The target is the archaeal large ribosomal subunit protein uL5.

Target sequence: MEQVTKQNPMRNVRIAKVTVNIGLGESGERLQKAYQLVEELTGAKPVYTKAKKSIKEFDVRKGAPIGVMVTLRDEKAEEFLKRVLAAVNYKIKASSFDKHGNVSFGIAEHVVIPGTRYDPEVGIFGLDVAITFERPGFRVSRRKRQKSRIPDSVRVRKEEAMKFLTENFGVTIV

Starting minibinder sequence: MTRVQRYVEKFRRYFERLLRRRRNPRARARLRELIAELAKFENEKSFLRVKYVLLNRLMNFLFFHDDDDQ

The two are predicted to dock like this:
């Protein structure tokens, strides 16, 4: 999607990646169903995530596979993002953004995502979606010389990320 | 209290402990949202549904937000 920009016309903000996560807190059949669901929702092969520490109150053991995540890029990220924004009515809280414009939000039940179908054998999962933004090296890609990957001075700011989502995805910041 | 209500209260106590220990404003804001949402589940009929949903929310929180302690 092209943007009209009146300032620094050479530095359009774009989506670097979209991260999808389903945390379950247990291994086993539900974890395998979550893996299947994430793969079906995103069209990309997810990975299992492991507990970083034990939580005895909830029977979580450090190192146990307790979640599923996948990272989406490029067209897959944008297509998936459009679907999940519909599921949250295109509303994102300002408090969900960090100073560099990275943002996350939750979808309580995956079945509200457009294009999904309830499967009683899979069940219902809540998932979190995180968006990481970047400023493309417009004439300087990741392999281009003078600007290394992303210098701190050109990092995306919170306001830029919000504007990007409002203008390109119809998001209302609440 | 019902079995569901006792389980919801278990999560409320845990989230409140996390909130007291966390300093990161984003993590604190998310914890307040999670605590506020707990009331939605107190009238739910299915224990397993509540268990899975709340565990799912806790684990999602832990995945994306820094841990202040151990």
């Amino acid at each position: 999607m092209e943007q009209v920009t009146k300032q620094n016309p050479m530095r359009n903000v774009r989506i670097a990646k979209v991260t999808v996560n389903i945390g379950l807190g247990e291994s086993g059949e539900r974890l395998q169903k979550a893996y299947q669901l994430v793969e079906e929702l995103t069209g990309a092969k997810p990975v299992y995530t492991k507990a970083k520490k034990s939580i005895k109150e909830f029977d979580v053991r450090k190192g146990a596979p307790i979640g599923v995540m996948v990272t989406l890029r490029d067209e897959k990220a944008e297509e998936f993002l459009k679907r999940v924004l519909a599921a949250v009515n295109y509303k994102i809280k300002a408090s969900s953004f960090d100073k560099h414009g990275n943002v996350s939000f939750g979808i309580a039940e995956h079945v509200v995502i457009p294009g999904t179908r309830y499967d009683p054998e899979v069940g219902i999962f809540g998932l979190d979606v995180a968006i990481t933004f970047e400023r493309p090296g417009f004439r300087v890609s990741r392999r281009k010389r003078q600007k290394s990957r992303i210098p701190d001075s050109v990092r995306v700011r919170k306001e830029e990320a919000m504007k990007f989502l409002t203008e390109n995805f119809g998001v209302t910041i609440v | 209290m019902t079995r569901v209500q006792r389980y919801v209260e278990k999560f409320r106590r845990y989230f409140e402990r996390l909130l007291r220990r966390r300093r990161n404003p984003r993590a604190r804001a998310r914890l307040r949202e999670l605590i506020a949402e707990l009331a939605k589940f107190e009238n739910e009929k299915s224990f397993l549904r509540v268990k899975y949903v709340l565990l799912n929310r806790l684990m999602n929180f832990l995945f994306f937000h820094d841990d202040d302690d151990q």

All structures and effects on binding described here are computed, and none has been tested experimentally.

What happens with lysine in place of the binder's Arg26 and arginine in place of its Asn60? Arg26 only grazes the target around Ser95 to Asp98, while Asn60 hydrogen-bonds to target Asn21 and the Gly23 backbone and rests against Asp128.

Prediction: The pair is expected to hurt, so the starting design remains the incumbent. Lys26 bonds to the target backbone at Ser95 and Phe97, while Arg60 trades the asparagine's hydrogen bonds for one to Ser104. That trade may be costly, but neither substitution is isolated.

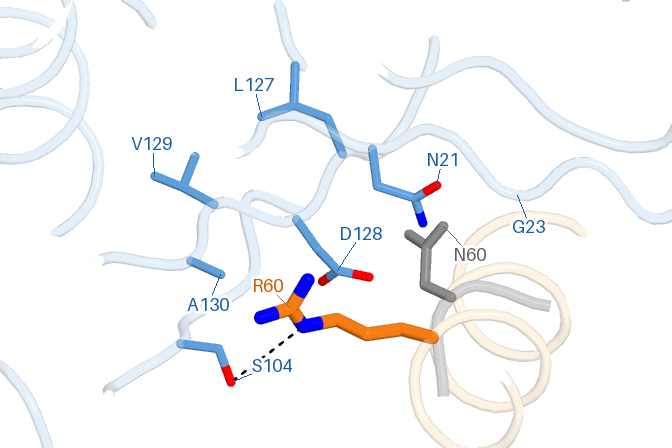
Arginine (orange) in place of Asn60 (gray), with target residues including Asn21, Gly23 and Ser104 in blue. Here and below, any dashes link polar atoms that lie close in one sampled model; the text goes by what most predictions agree on, which may be fewer bonds.

What about valine in place of Arg26, that loose neighbor of target Ser95 to Asp98?

Prediction: A large predicted gain makes this variant the incumbent. Val26 settles against target Ser96 and Asp98, probably because a compact side chain fits here more readily than a long, flexible one.

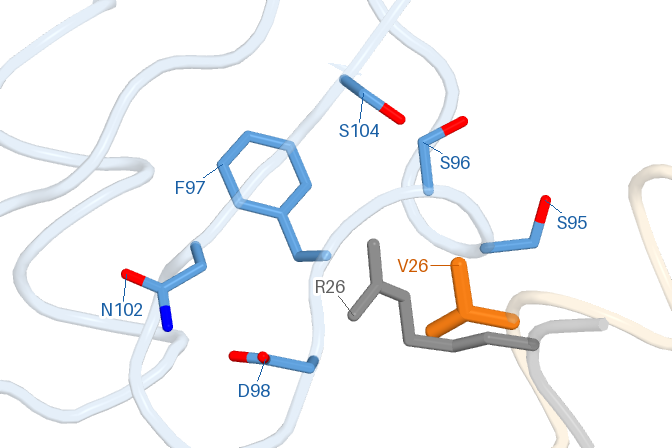
Valine in place of Arg26, beside target Ser95 to Asp98.

How does the binder fare with alanine in place of Phe63, whose ring lies against target Asn21, Thr49 and Met69?

Prediction: The substitution is predicted to be helpful and is kept. Ala63 hardly reaches the target, but neighboring binder Phe64 adds contacts with target Ser104 and Val129. Removing one ring may let the other seat better.

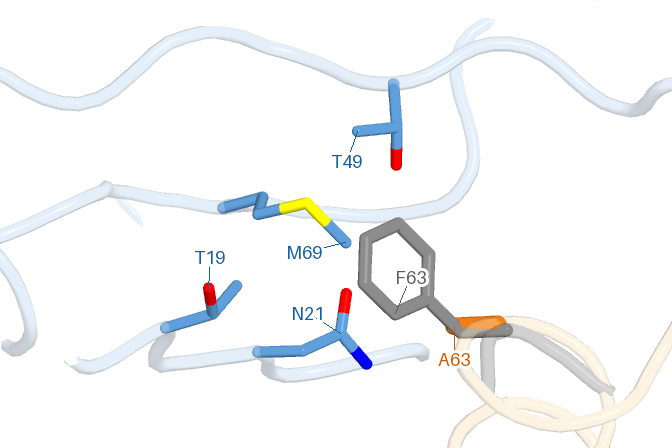
Alanine in place of Phe63, near target Asn21, Thr49 and Met69.

In the binder's tail, Asp66 forms a salt bridge with target Lys53. What does glutamine in place of Asp66 do?

Prediction: It is predicted to be harmless but no better, and the incumbent stays. Gln66 touches and hydrogen-bonds to target Lys52, perhaps an even exchange of polar contacts.

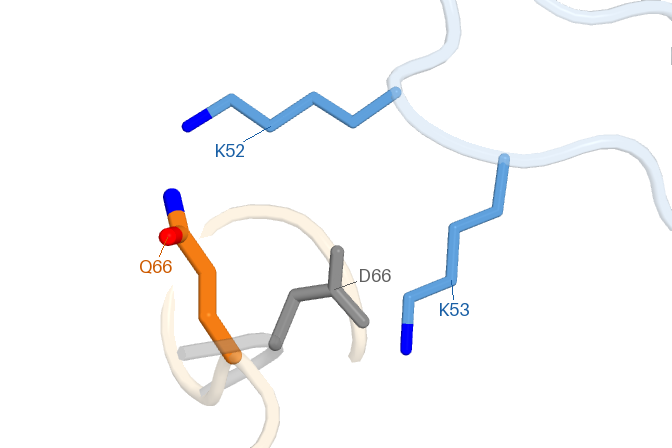
Glutamine in place of Asp66, with target Lys52 and Lys53.

What follows from alanine in place of Leu55 together with leucine in place of Phe61? On the binder's third helix, Leu55 meets target Leu24, Gly25 and Phe58, while Phe61 merely brushes Asp128.

Prediction: This is a large predicted loss, and both substitutions are dropped. Neither new residue holds a steady target contact, and binder Phe64 loses target Ser104. Poorer packing, at the interface or within the binder, could be responsible.

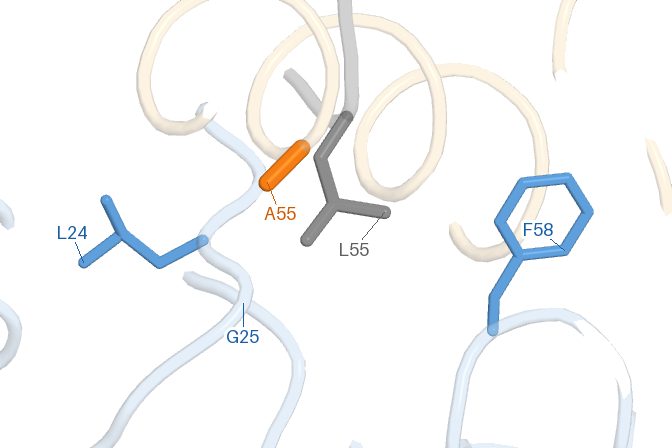
Alanine in place of Leu55, facing target Leu24, Gly25 and Phe58.

How about methionine in place of Phe11, which leans on target Phe58, along with glycine in place of Asp66, the partner of target Lys53?

Prediction: Together they are expected to help, and both enter the incumbent. Met11 still meets target Phe58, now joined by binder Tyr7, while Gly66 has no stable contact and binder Lys10 stops packing against target Glu57. Repacking around Phe58 or a more flexible tail might explain the gain.

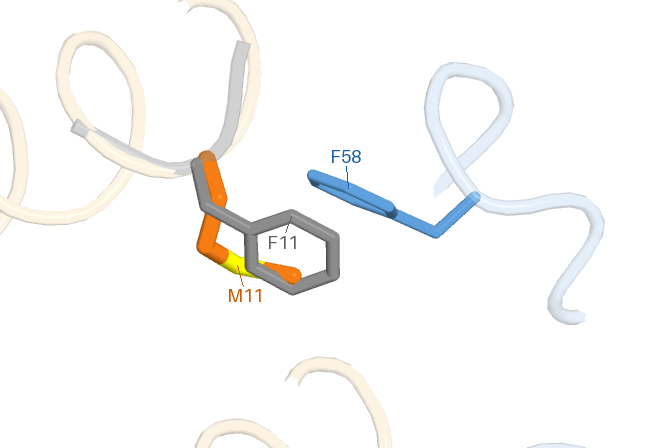
Methionine in place of Phe11, beside target Phe58.

The binder's Asp67 lies against target Lys53 and forms a salt bridge with it. What comes of leucine in place of Asp67?

Prediction: Little change is expected, and the incumbent stands. Leu67 rests on target Lys52 instead, which may offset the missing charge pair.

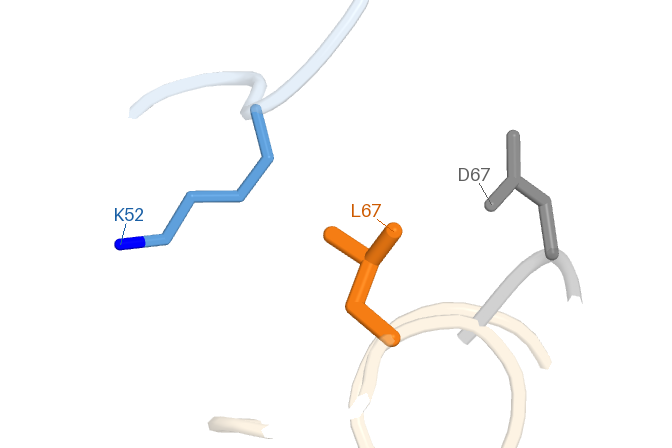
Leucine in place of Asp67 near target Lys52, with the old binder overlaid on the new pose.

What is the effect of glutamine in place of Tyr52, which sits against target Arg30?

Prediction: The swap is predicted to be neutral and is not adopted. Gln52 also reaches Arg30, suggesting that this contact needs no aromatic ring.

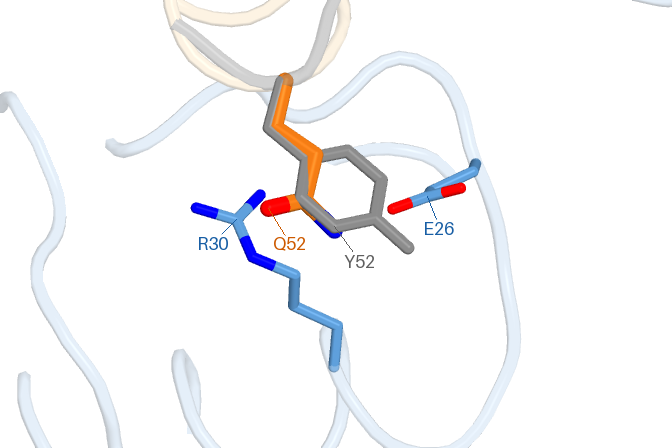
Glutamine in place of Tyr52, with target Glu26 and Arg30.

On the binder's second helix, Ala29 only skims target Ser95. What does methionine in place of Ala29 bring?

Prediction: There is neither a predicted gain nor a loss, so alanine stays. Despite its length, Met29 also just skims Ser95, apparently finding nothing more to hold.

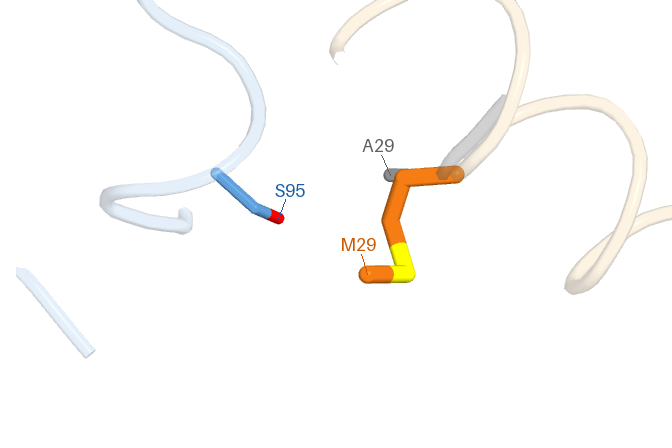
Methionine in place of Ala29, near target Ser95.

What happens with phenylalanine in place of Val26, which nestles against target Ser96 and Asp98?

Prediction: The ring is predicted to be harmful, and valine is retained. Phe26 keeps both contacts and adds target Phe97, but binder Met59 loses target Ile66. Extra bulk here may shift the binder at a cost elsewhere.

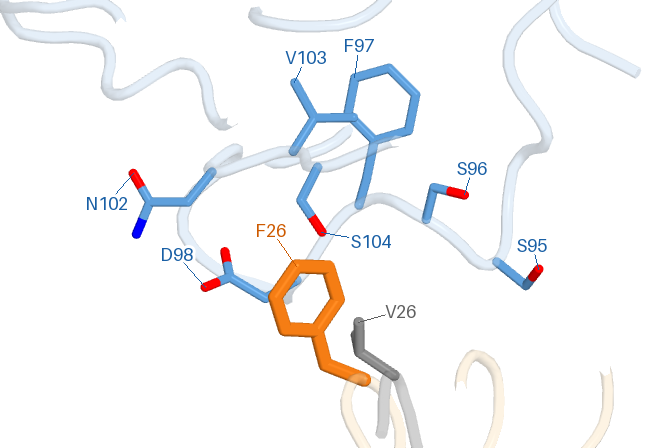
Phenylalanine in place of Val26, beside target Ser96, Phe97 and Asp98.

What does alanine in place of Leu55 do by itself, given that the leucine touches target Leu24, Gly25 and Phe58?

Prediction: Alone it is predicted to be harmless, though it is not kept. Ala55 only brushes target Gly23 and Leu24, so the leucine's contacts seem dispensable. The earlier paired loss may therefore stem from replacing binder Phe61 or from the combination, although the incumbent has since changed.

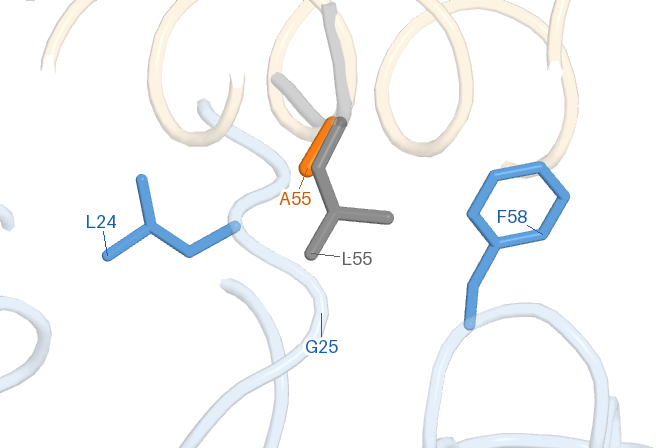
Alanine in place of Leu55, with target Leu24, Gly25 and Phe58.

On the binder's first helix, Arg17 forms a salt bridge with target Glu57. How does glutamate in place of Arg17 fare?

Prediction: Reversing the charge is expected neither to help nor to hurt, and arginine remains. Glu17 makes no lasting target contact. The bridge may be worth little, as is common for charge pairs exposed to water.

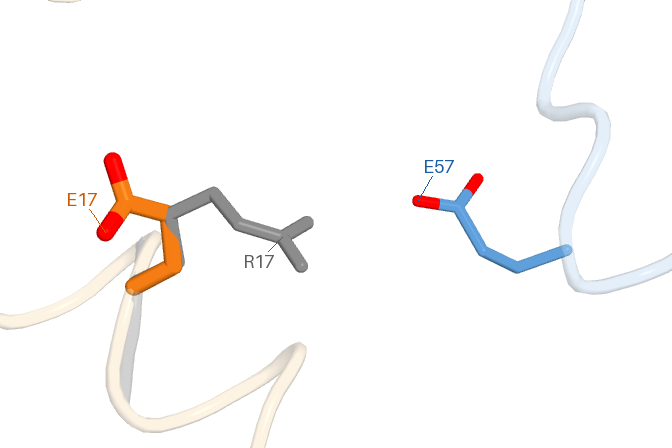
Glutamate in place of Arg17, near target Glu57.

What about glutamine in place of Lys10 plus leucine in place of Asn56? Lys10 hydrogen-bonds to the target's Glu57 backbone and touches Phe58, while Asn56 bonds to the target backbone at Gly23 and Gly126.

Prediction: The pair is predicted to be very harmful and is discarded. The binder can no longer be placed reliably on the target, so new contacts cannot be read. Leucine's side chain cannot form hydrogen bonds, a plausible cause, though Gln10 may contribute.

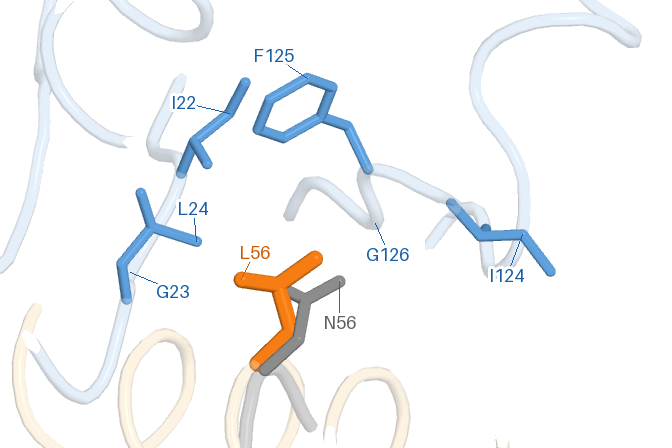
Leucine in place of Asn56, with target Gly23, Phe125 and Gly126.

The binder's Met59 lies across target Gly23, Leu24, Gly25, Val60 and Ile66. What results from tyrosine in place of Met59?

Prediction: Predicted binding is about the same, and methionine stays. Tyr59 covers the same patch, while binder Tyr52 gains target Glu26 and binder Leu55 loses target Leu24 and Gly25. The site seems to accommodate either large side chain.

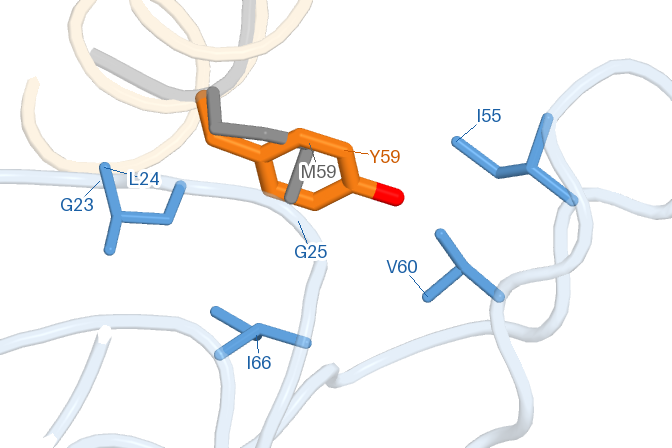
Tyrosine in place of Met59, among target Leu24, Val60 and Ile66.

How does the design respond to phenylalanine in place of Leu62, which scarcely reaches target Ile55?

Prediction: The result is a predicted loss, leaving the incumbent unchanged. Phe62 now presses on Ile55 and binder Ala63 meets target Asn21, but binder Met59 parts from target Ile66. The ring may nudge the helix out of a better position.

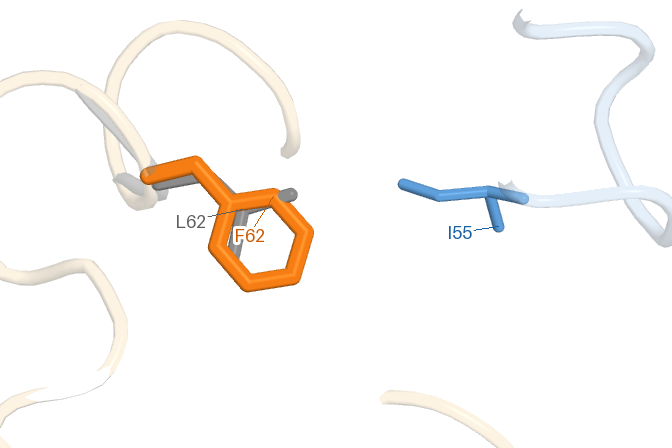
Phenylalanine in place of Leu62, beside target Ile55.

What does glutamine in place of Asn56 do, where the asparagine hydrogen-bonds to the target backbone at Gly23 and Gly126?

Prediction: It is expected to hurt and is set aside. Gln56 keeps the Gly126 bond and touches target Leu24 and Phe125, but gives up Gly23. Binder Asn60 also loses its own bond to Gly126, and binder Met59 its contact with Ile66. The amide probably reaches too far for this network.

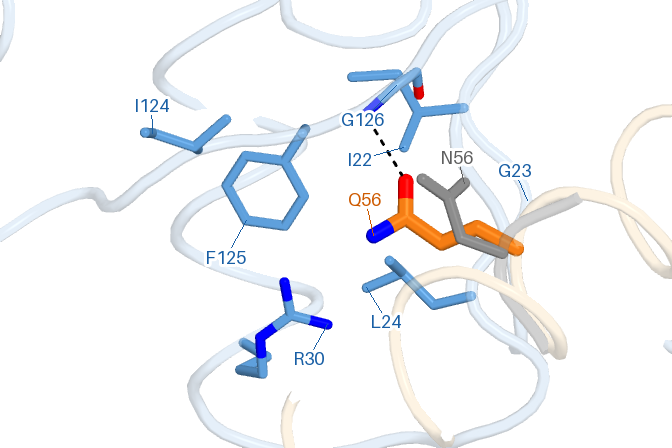
Glutamine in place of Asn56, with target Gly23, Leu24, Phe125 and Gly126.

What comes of arginine in place of Tyr52, the residue resting on target Arg30?

Prediction: No real change is predicted, so tyrosine stays. Arg52 forms a salt bridge with target Glu26 but also lies against the positive Arg30, and attraction and repulsion may cancel.

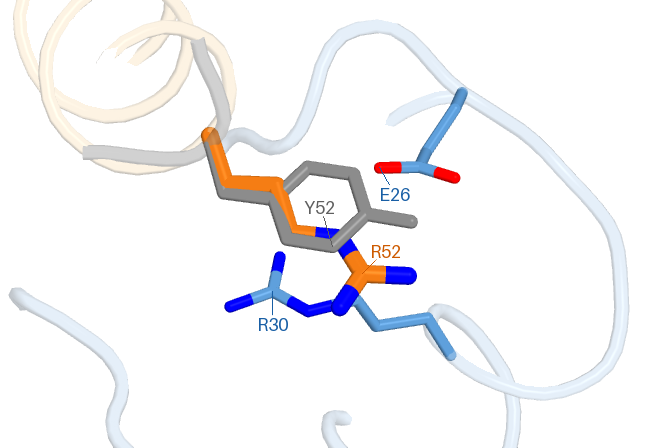
Arginine in place of Tyr52, near target Glu26 and Arg30.

The binder's Asn60 hydrogen-bonds to target Asn21 and the backbones of Gly23 and Gly126, and touches Asp128. What happens with glutamine in place of Asn60?

Prediction: A large predicted loss rules this variant out. Gln60 still touches Asp128 but makes none of those bonds, and binder Val26, Glu33 and Phe64 lose packing against target Ser96, Lys93 and Asp128, respectively. As with arginine earlier, the longer side chain appears unable to match asparagine's geometry.

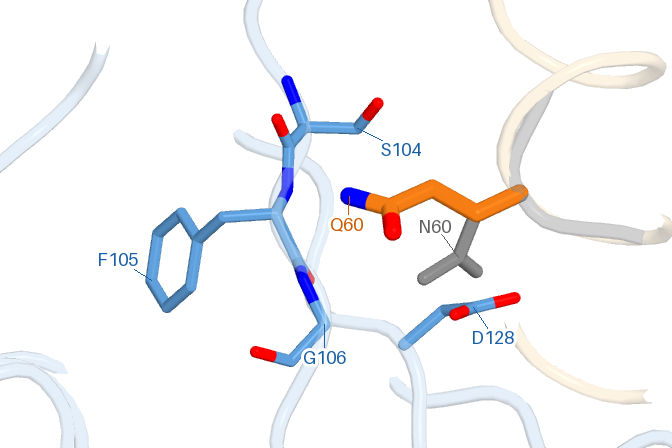
Glutamine in place of Asn60 near target Ser104 and Asp128, with the old binder overlaid on the new pose.

The best design is the last incumbent, carrying Met11, Val26, Ala63 and Gly66. It shows a large predicted gain over the start, and its interface is modeled with confidence.

Final sequence: MTRVQRYVEKMRRYFERLLRRRRNPVARARLRELIAELAKFENEKSFLRVKYVLLNRLMNFLAFHGDDDQ

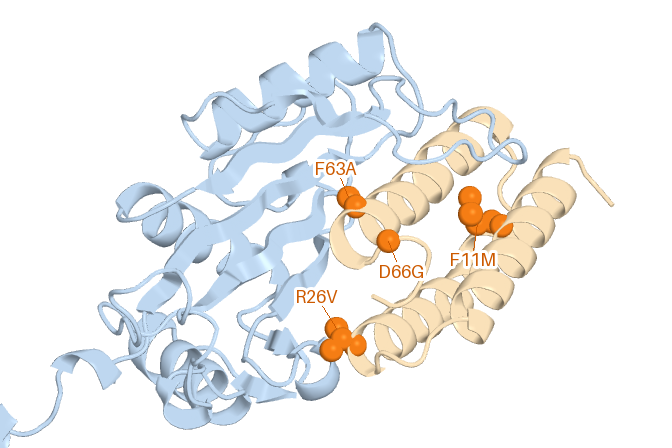
The final complex, with the target pale blue, the binder pale orange and side chains that differ from the start as orange spheres.

Against this target, the predictions favor asparagines at binder positions 56 and 60, whose short amides bond to the target backbone at Gly23 and Gly126. Nonpolar contacts surround them: methionine or tyrosine at 59 covers target Leu24, Val60 and Ile66, Phe64 lies on the target's strands, and binder Tyr7, Met11, Tyr14 and Leu58 gather around target Phe58. Compact residues are preferred at two sites, valine at 26 and alanine at 63.

Binder positions 17, 29, 52, 55, 66 and 67 tolerate the single substitutions tried, and the salt bridges tested appear individually dispensable. The predictions argue against lengthening either asparagine, putting phenylalanine at 26 or 62, or shrinking Leu55 and Phe61 together.